Fitting a nanobody to a charged site on MutT

A protein surface crowded with charges poses a chemical problem: water already solvates it well, so a binder must repay every polar group it buries while finding enough nonpolar surface to hold. The target here was the 8-oxo-dGTP pyrophosphatase MutT, a NUDIX enzyme from Microbacterium, and the site combined an acid-rich helix with neighbouring loops. All structures and binding effects described here were computed, and none was measured.

Target sequence: MKAAQLRESAYVIAFTADGSHVLLAPRDDGAGLEIPGGGRDARESIRDAALRETFEETGVTIAGELRKLLVHLDWFFDESDGRMYVSKQHFFIASLPPRTPVSDQSLLTETSSAGDHLNPNDADVIALAFQKRL

Starting nanobody: QVQLVESGGGLVQAGGSLRLSCAASGSISNVIATGWYRQAPGKQRELVATINSYGDAMYADSVKGRFTISRDNAKNTVYLQMNSLKPEDTAVYYCRHRVRGIYGSVDYWGQGTQVTVSS

The predicted pose of the binder on its target:
């Protein structure tokens, strides 16, 4: 039996200071929006991966506190290489000060309707993050 | 079939400058970001600079003020201008394109170009 491969990723749920908007990014598959984030390089911390991925997808630099929210674990088998993978997804919360530069203002999505464009798991995570943001 | 080709590396004295280029051999659309990474002997690969599709750039603290990443969209080429080079900048420098695809993002890596800074 082959040892499972660990795949780590980092995601940031960033709200405007008043909580009215949340920062989202286009999905890689073009089918809506997603929480900004992506895979960790072996040479960077999970925190640094969160910051880098958020910047690359949105242009936002998180200058303030990046608070841990949760870690989600999942398992899958990839038939193409015959390996088991453990997906370890780290979720963080951040607050965006007023006038924080963003590459595209449309990436700031009204918090009350953000779930309409997200997969159910992402919508649930954003709802939890909103409860925990203060 | 996209290949990334780095060029511009070489041997330079401390205080000198080099400009690295990262060019794609084919047409690439939907580039989310391009990053320059480096790996020194005995060390892990580290991010040096990244530029997103909107033109915003981010740098490692160790190179801020000395290195500048830029993109020429007409030439489909990303540059890393390296000024005030130090022996500590000696490494193999790699270009990475992150590309948005229908089934998720795909990273393309170049083969690397050696930069050696002599004291």

Residues are numbered sequentially along each chain, not by an antibody scheme, and every substitution was in the binder. In the starting model, binder R96 and R98 in CDR3 formed salt bridges with target E56, and R98 also reached target E53. In CDR2, binder T50 and N52 hydrogen-bonded to the same helix, while Y54 lay against target S103 and D104. Each variant was built on, and compared with, the best design so far.

Variant 1. D56Q, in CDR2, was predicted to weaken binding. The aspartate had rested on target F55 and hydrogen-bonded to target S103. Glutamine is neutral and longer, which may have spoiled that fit, but the variant could not be placed reliably on the target. The starting design was retained.

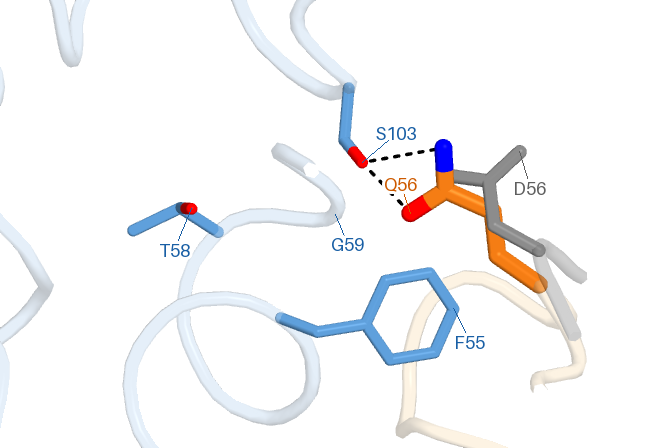
D56Q near target F55, T58, G59 and S103, with the old side chain gray, the new one orange and target residues blue. Here and below, any dashes link polar atoms that lie close in one sampled model; some don't hold up in repeat predictions, and the text doesn't count them.

Variant 2. With D56W, binding was expected to increase. Tryptophan gave up the contact with target F55 and the hydrogen bond to S103, and spread across target G59, P101, V102 and S103. Its broad ring probably suited this uncharged patch better than a carboxylate did. The gain came even though binder Q44 lost contact with target R43, and binder L47 and M58 with target R52. D56W was carried forward.

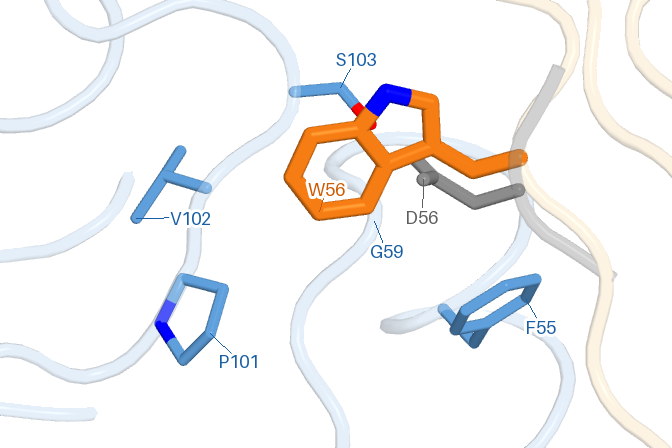
D56W with target F55, G59, P101, V102 and S103.

Variant 3. W56N and A57T in CDR2, with I102L in CDR3, pushed predicted binding sharply downward. Binder A57 had only grazed target F55, and I102 had no consistent partner, so losing the tryptophan was the likeliest cause. The model gave no dependable arrangement in which to check this, and the variant was dropped.

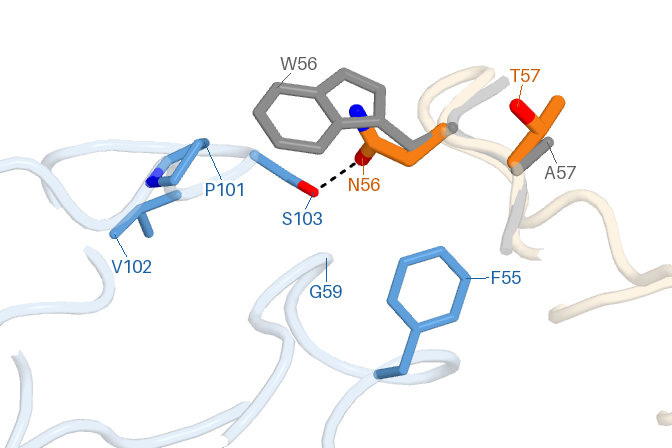
W56N and A57T with target F55, G59, P101, V102 and S103.

Variant 4. Once N30D in CDR1 and W56N were made, the modelled interaction was undermined. Asparagine at 56 behaved like the original aspartate, meeting target F55 and hydrogen-bonding to S103, but left the rest of the patch. Binder position 30 lost its faint contact with target D28, possibly through repulsion between acids. Neither substitution was kept.

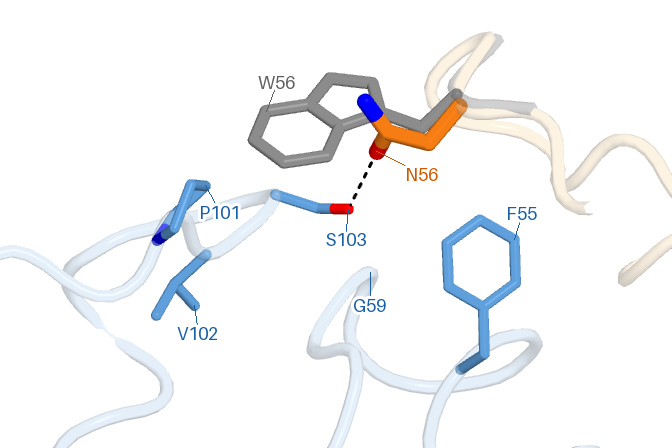
W56N with target F55, G59, P101, V102 and S103.

Variant 5. G104N, in CDR3, had essentially no effect on predicted binding. Asparagine brushed target D28 just as glycine had, so the added amide apparently found little to do. Binder L47 and M58 regained contact with target R52 without evident benefit, and glycine stayed.

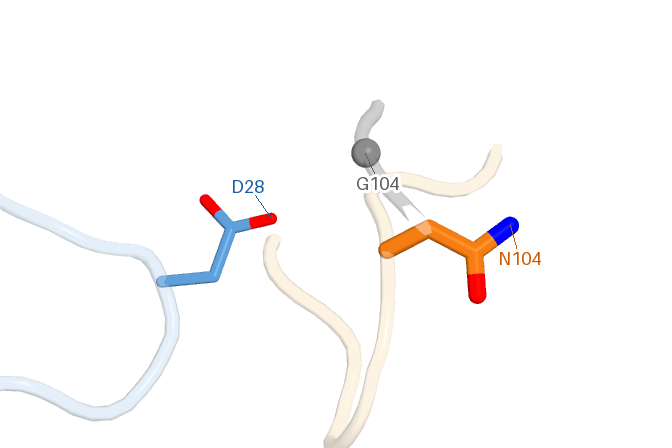
G104N beside target D28.

Variant 6. With A33P in CDR1 and R100Y in CDR3, binding was expected to decrease. Binder A33 had sat against target E56, whereas proline made no lasting contact. Binder R100 had formed a salt bridge with target D28. In a changed binding orientation, tyrosine lay along target R27, D28, D29 and E34, hydrogen-bonding to E34 and the D28 backbone. These contacts may not have repaid the lost charge pair and helix contact. The variant was discarded.

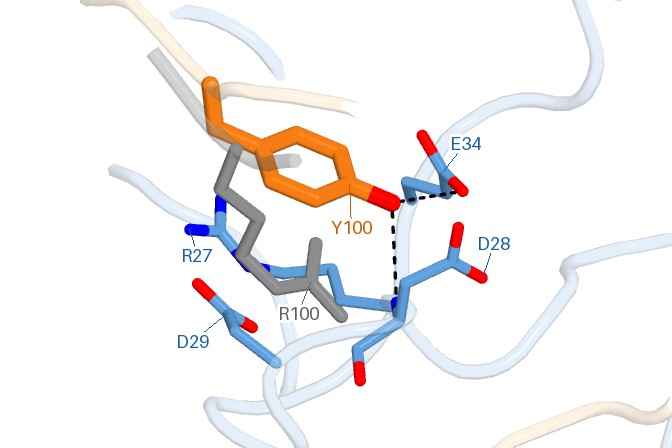
R100Y with target R27, D28, D29 and E34, the old binder laid onto the new pose.

Variant 7. Y103R and G104M, both in CDR3, pushed predicted binding upward. The tyrosine had skimmed target R7, D78 and S80, the arginine found no regular partner, and methionine only grazed target D28, so these contacts did not explain the gain. Extra positive charge near an acidic surface may have helped. Elsewhere, binder Q44 returned to target R43, and binder L47 and M58 to target R52. Both substitutions were carried forward.

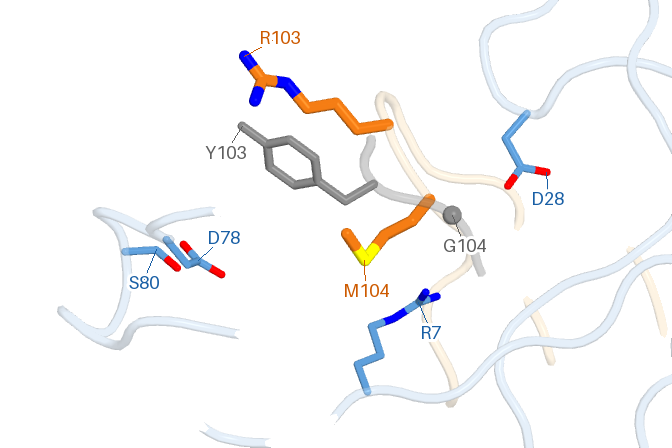
Y103R and G104M with target R7, D28, D78 and S80.

Variant 8. Once Y54W, W56L and I102L were made, the predicted interaction was weakened. Tryptophan at 54 kept target S103 and D104 and added P26, E57 and L107, while leucine at 56 met only target F55 and S103. Position 102 lost a slight contact with target D29. Binder R103 and M104 reached target F76 and Y85, respectively, but binder S105 lost its backbone hydrogen bond to target D28. The losses apparently outweighed the gains, and the set was dropped.

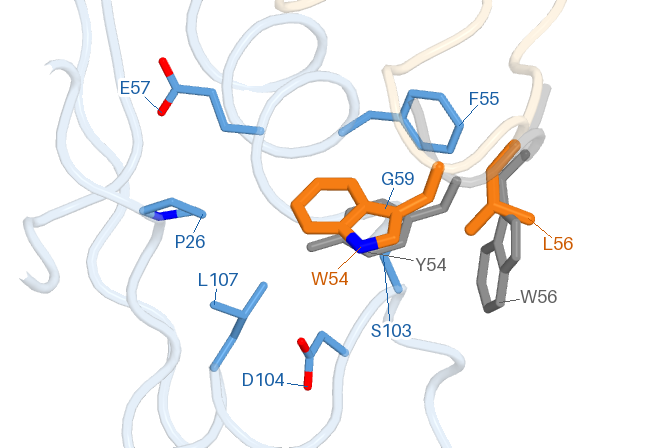
Y54W and W56L with target P26, F55, E57, G59, S103, D104 and L107.

Variant 9. W56L alone was predicted to weaken binding greatly. Leucine touched target F55, G59 and S103 but missed P101 and V102. This single substitution suggested that hydrophobicity was not enough at position 56, and that the reach and flat face of the indole ring mattered. Tryptophan stayed.

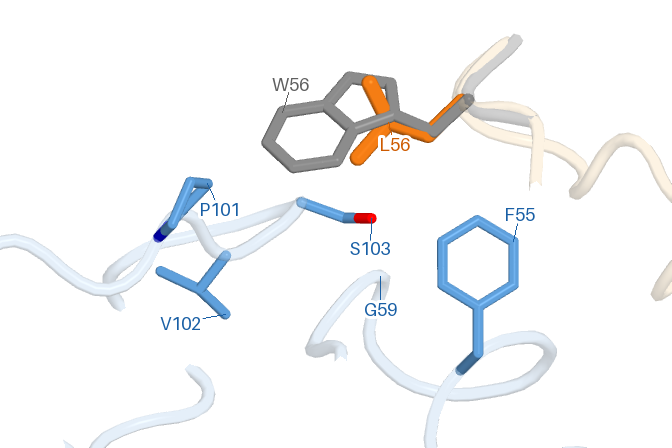
W56L with target F55, G59, P101, V102 and S103.

Variant 10. With W56N and A57T, binding was expected to decrease markedly. Asparagine met target F55 and G59 and hydrogen-bonded to S103, while threonine, like alanine, hardly reached F55. Binder N52 lost its hydrogen bond to target S103, binder S105 its bond to target D28, and binder L47 its contact with target R52. The disturbance thus seemed to extend beyond CDR2, and the pair was rejected.

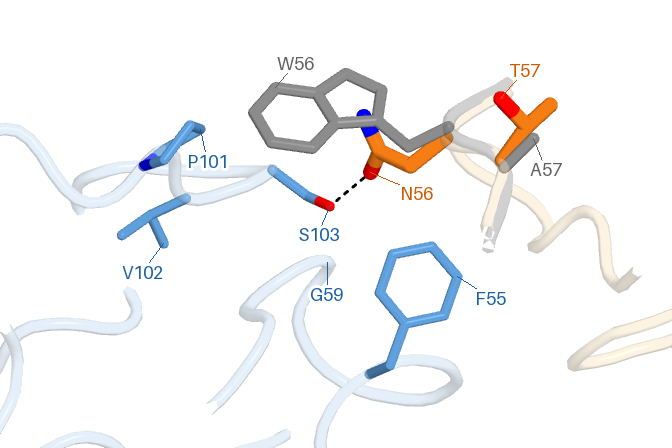
W56N and A57T with target F55, G59, P101, V102 and S103.

Variant 11. N52T and W56R, both in CDR2, pushed predicted binding steeply downward. Binder N52 had leaned on target E56 and bridged the F55 backbone and S103 with hydrogen bonds. Threonine may have been too short for that role, and arginine replaced the ring with a flexible, charged chain. No reliable complex emerged to separate these explanations, and neither substitution was kept.

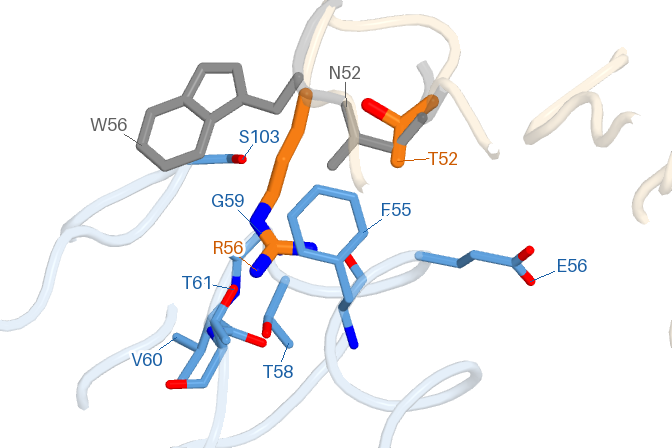
N52T and W56R near target F55, E56, G59 and S103, the variant laid onto the earlier design's pose.

Variant 12. Once T34M in CDR1 and W56N were made, the computed interaction was severely undermined. Neither residue at binder position 34 engaged the target consistently, and asparagine again traded the broad ring contact for target F55 and a hydrogen bond to S103. That trade probably drove the loss, although methionine could have disturbed the nanobody internally. The pair was dropped.

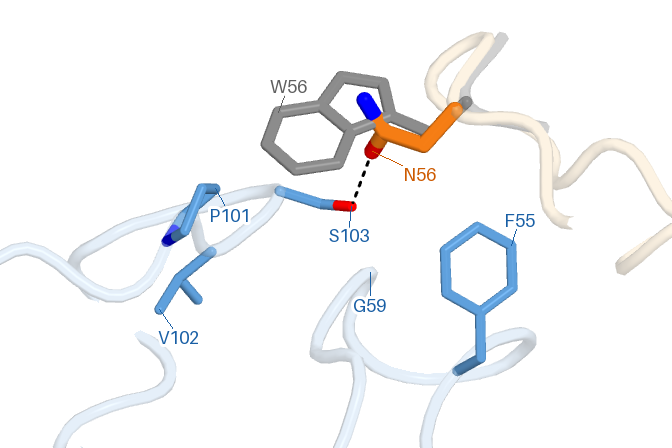
W56N with target F55, G59, P101, V102 and S103.

Variant 13. N30G with W56L was predicted to weaken binding. Binder position 30 had no stable partner before or after, and leucine again fell short of target P101 and V102. Binder R103 and M104 gained target F76 and Y85, which may explain why the loss was milder than with W56L alone. The best design so far stood.

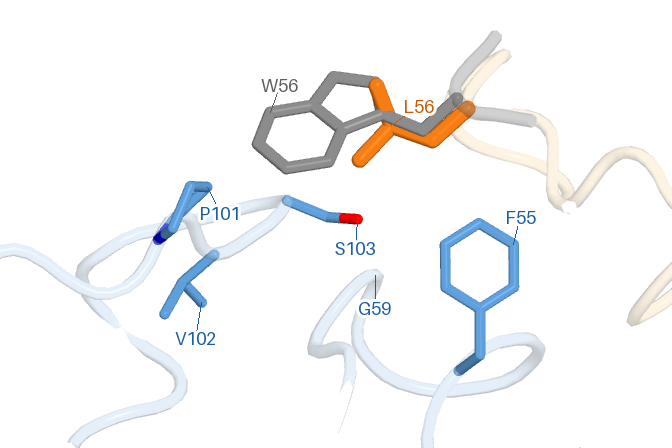
W56L with target F55, G59, P101, V102 and S103.

Variant 14. With T50G and M58I in CDR2 and M104T in CDR3, binding was expected to fall sharply. Glycine removed a side chain that had touched target F55 and hydrogen-bonded to E56. Branched residues replaced both methionines, M58 against target R52 and F55 and M104 at the edge of target D28. Poorer support along the helix was a plausible cause, but the binding geometry was uncertain. All were discarded.

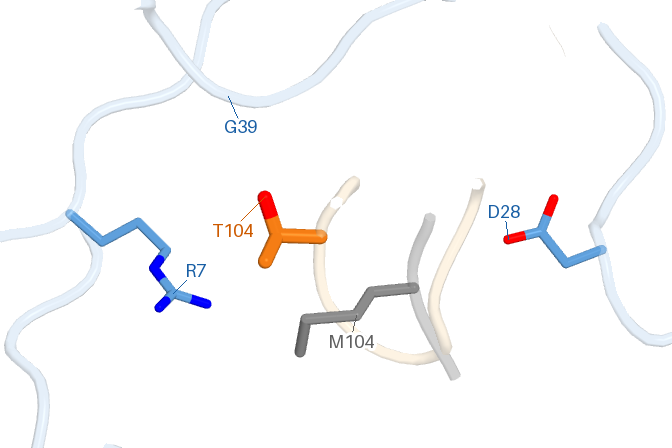
M104T with target R7, D28 and G39.

Variant 15. I32R and A33P in CDR1, with G101Y in CDR3, pushed predicted binding far downward. Binder I32 had skimmed target D28 and E56, A33 had rested on target E56, and G101 had brushed target D28 and D29. Added bulk or altered backbone shape may have crowded these positions, though the model settled on no trustworthy placement. None was kept.

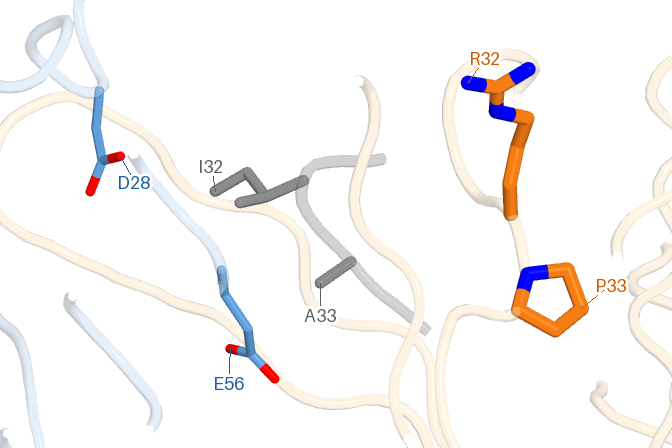
I32R and A33P with target D28 and E56, the variant laid onto the earlier design's pose.

Variant 16. Once A57F, R100H and G101N were made, the modelled interaction was badly weakened. Mostly neutral histidine replaced the arginine that lay against target D28, and larger residues filled positions that had only grazed target F55, D28 and D29. Lost charge or crowding could have been responsible, but the new contacts could not be established. The variant was rejected.

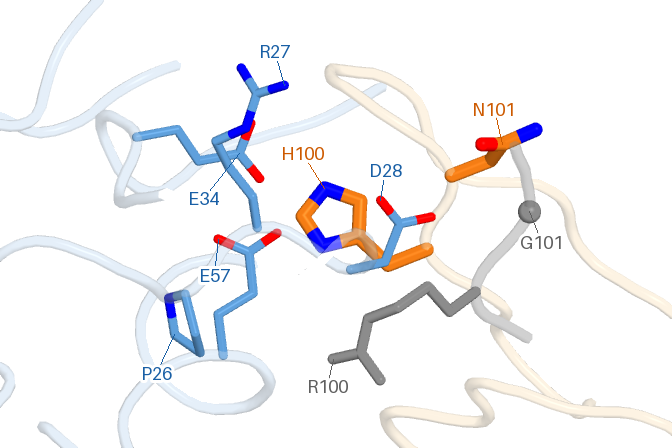
R100H and G101N with target P26, R27, D28, E34 and E57.

Variant 17. A57S with M104L was predicted to weaken binding. Serine stayed at the margin of target F55, while leucine exchanged a faint contact with target D28 for firmer ones with target R7 and F76. The contacts did not account for the decline, and both substitutions were dropped.

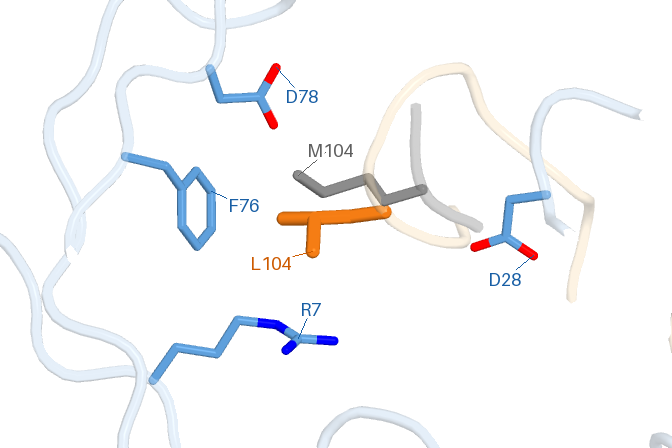
M104L with target R7, D28, F76 and D78.

Variant 18. With Y54W, M58W and I102L, binding was expected to increase. Tryptophan at 54 extended from target S103 and D104 onto P26, E57, T58 and L107. Tryptophan at 58 kept target F55 but left R52, and position 102 lost its light contact with target D29. Binder T50 settled against target E56, and binder R103 against target F76. Unlike variant 8, this one retained W56, so wider aromatic coverage was a reasonable explanation, although no substitution was isolated. All were carried forward.

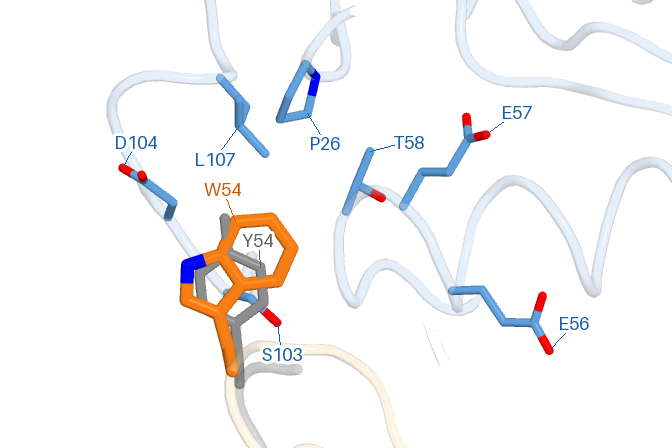
Y54W with target P26, E56, E57, T58, S103, D104 and L107.

Variant 18 was the best design overall, combining Y54W, D56W, M58W, I102L, Y103R and G104M. Its interface was modelled with confidence, and its predicted binding far exceeded that of the starting nanobody.

Final nanobody: QVQLVESGGGLVQAGGSLRLSCAASGSISNVIATGWYRQAPGKQRELVATINSWGWAWYADSVKGRFTISRDNAKNTVYLQMNSLKPEDTAVYYCRHRVRGLRMSVDYWGQGTQVTVSS

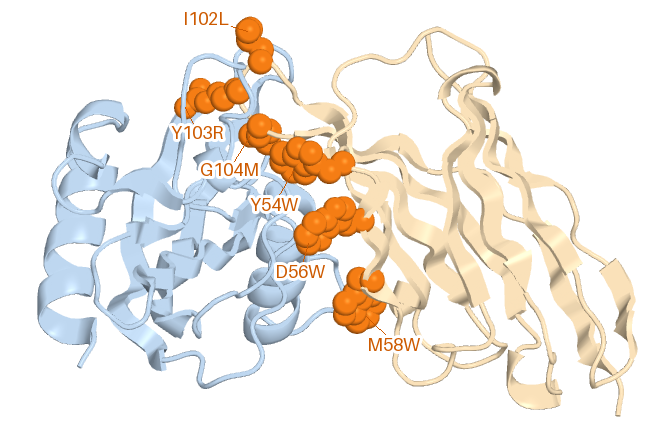
The final complex, with the target pale blue, the binder pale orange and side chains that differ from the start as orange spheres.

For this target, the predictions favored large aromatic side chains in CDR2 beside a polar core. The clearest preference was for tryptophan at binder position 56, covering target G59 and P101 to S103. With less direct evidence, they favored tryptophan at 54, reaching toward target P26 and L107, and at 58, over target F55.

The core retained small binder A33, hydrogen-bonding T50 and N52, and positively charged R96 and R98, which paired with the acidic helix around target E56. Binder R100 and the S105 backbone held the loop at target D28, while R103 and M104 ended up against target F76.

The predictions argued against replacing W56 with a smaller residue, whether polar or aliphatic. Combinations that altered A33, T50, N52 or R100, or enlarged A57 or G101, also fared worse in the models, although individual blame remained uncertain. Additional contacts alone were no assurance of stronger predicted binding.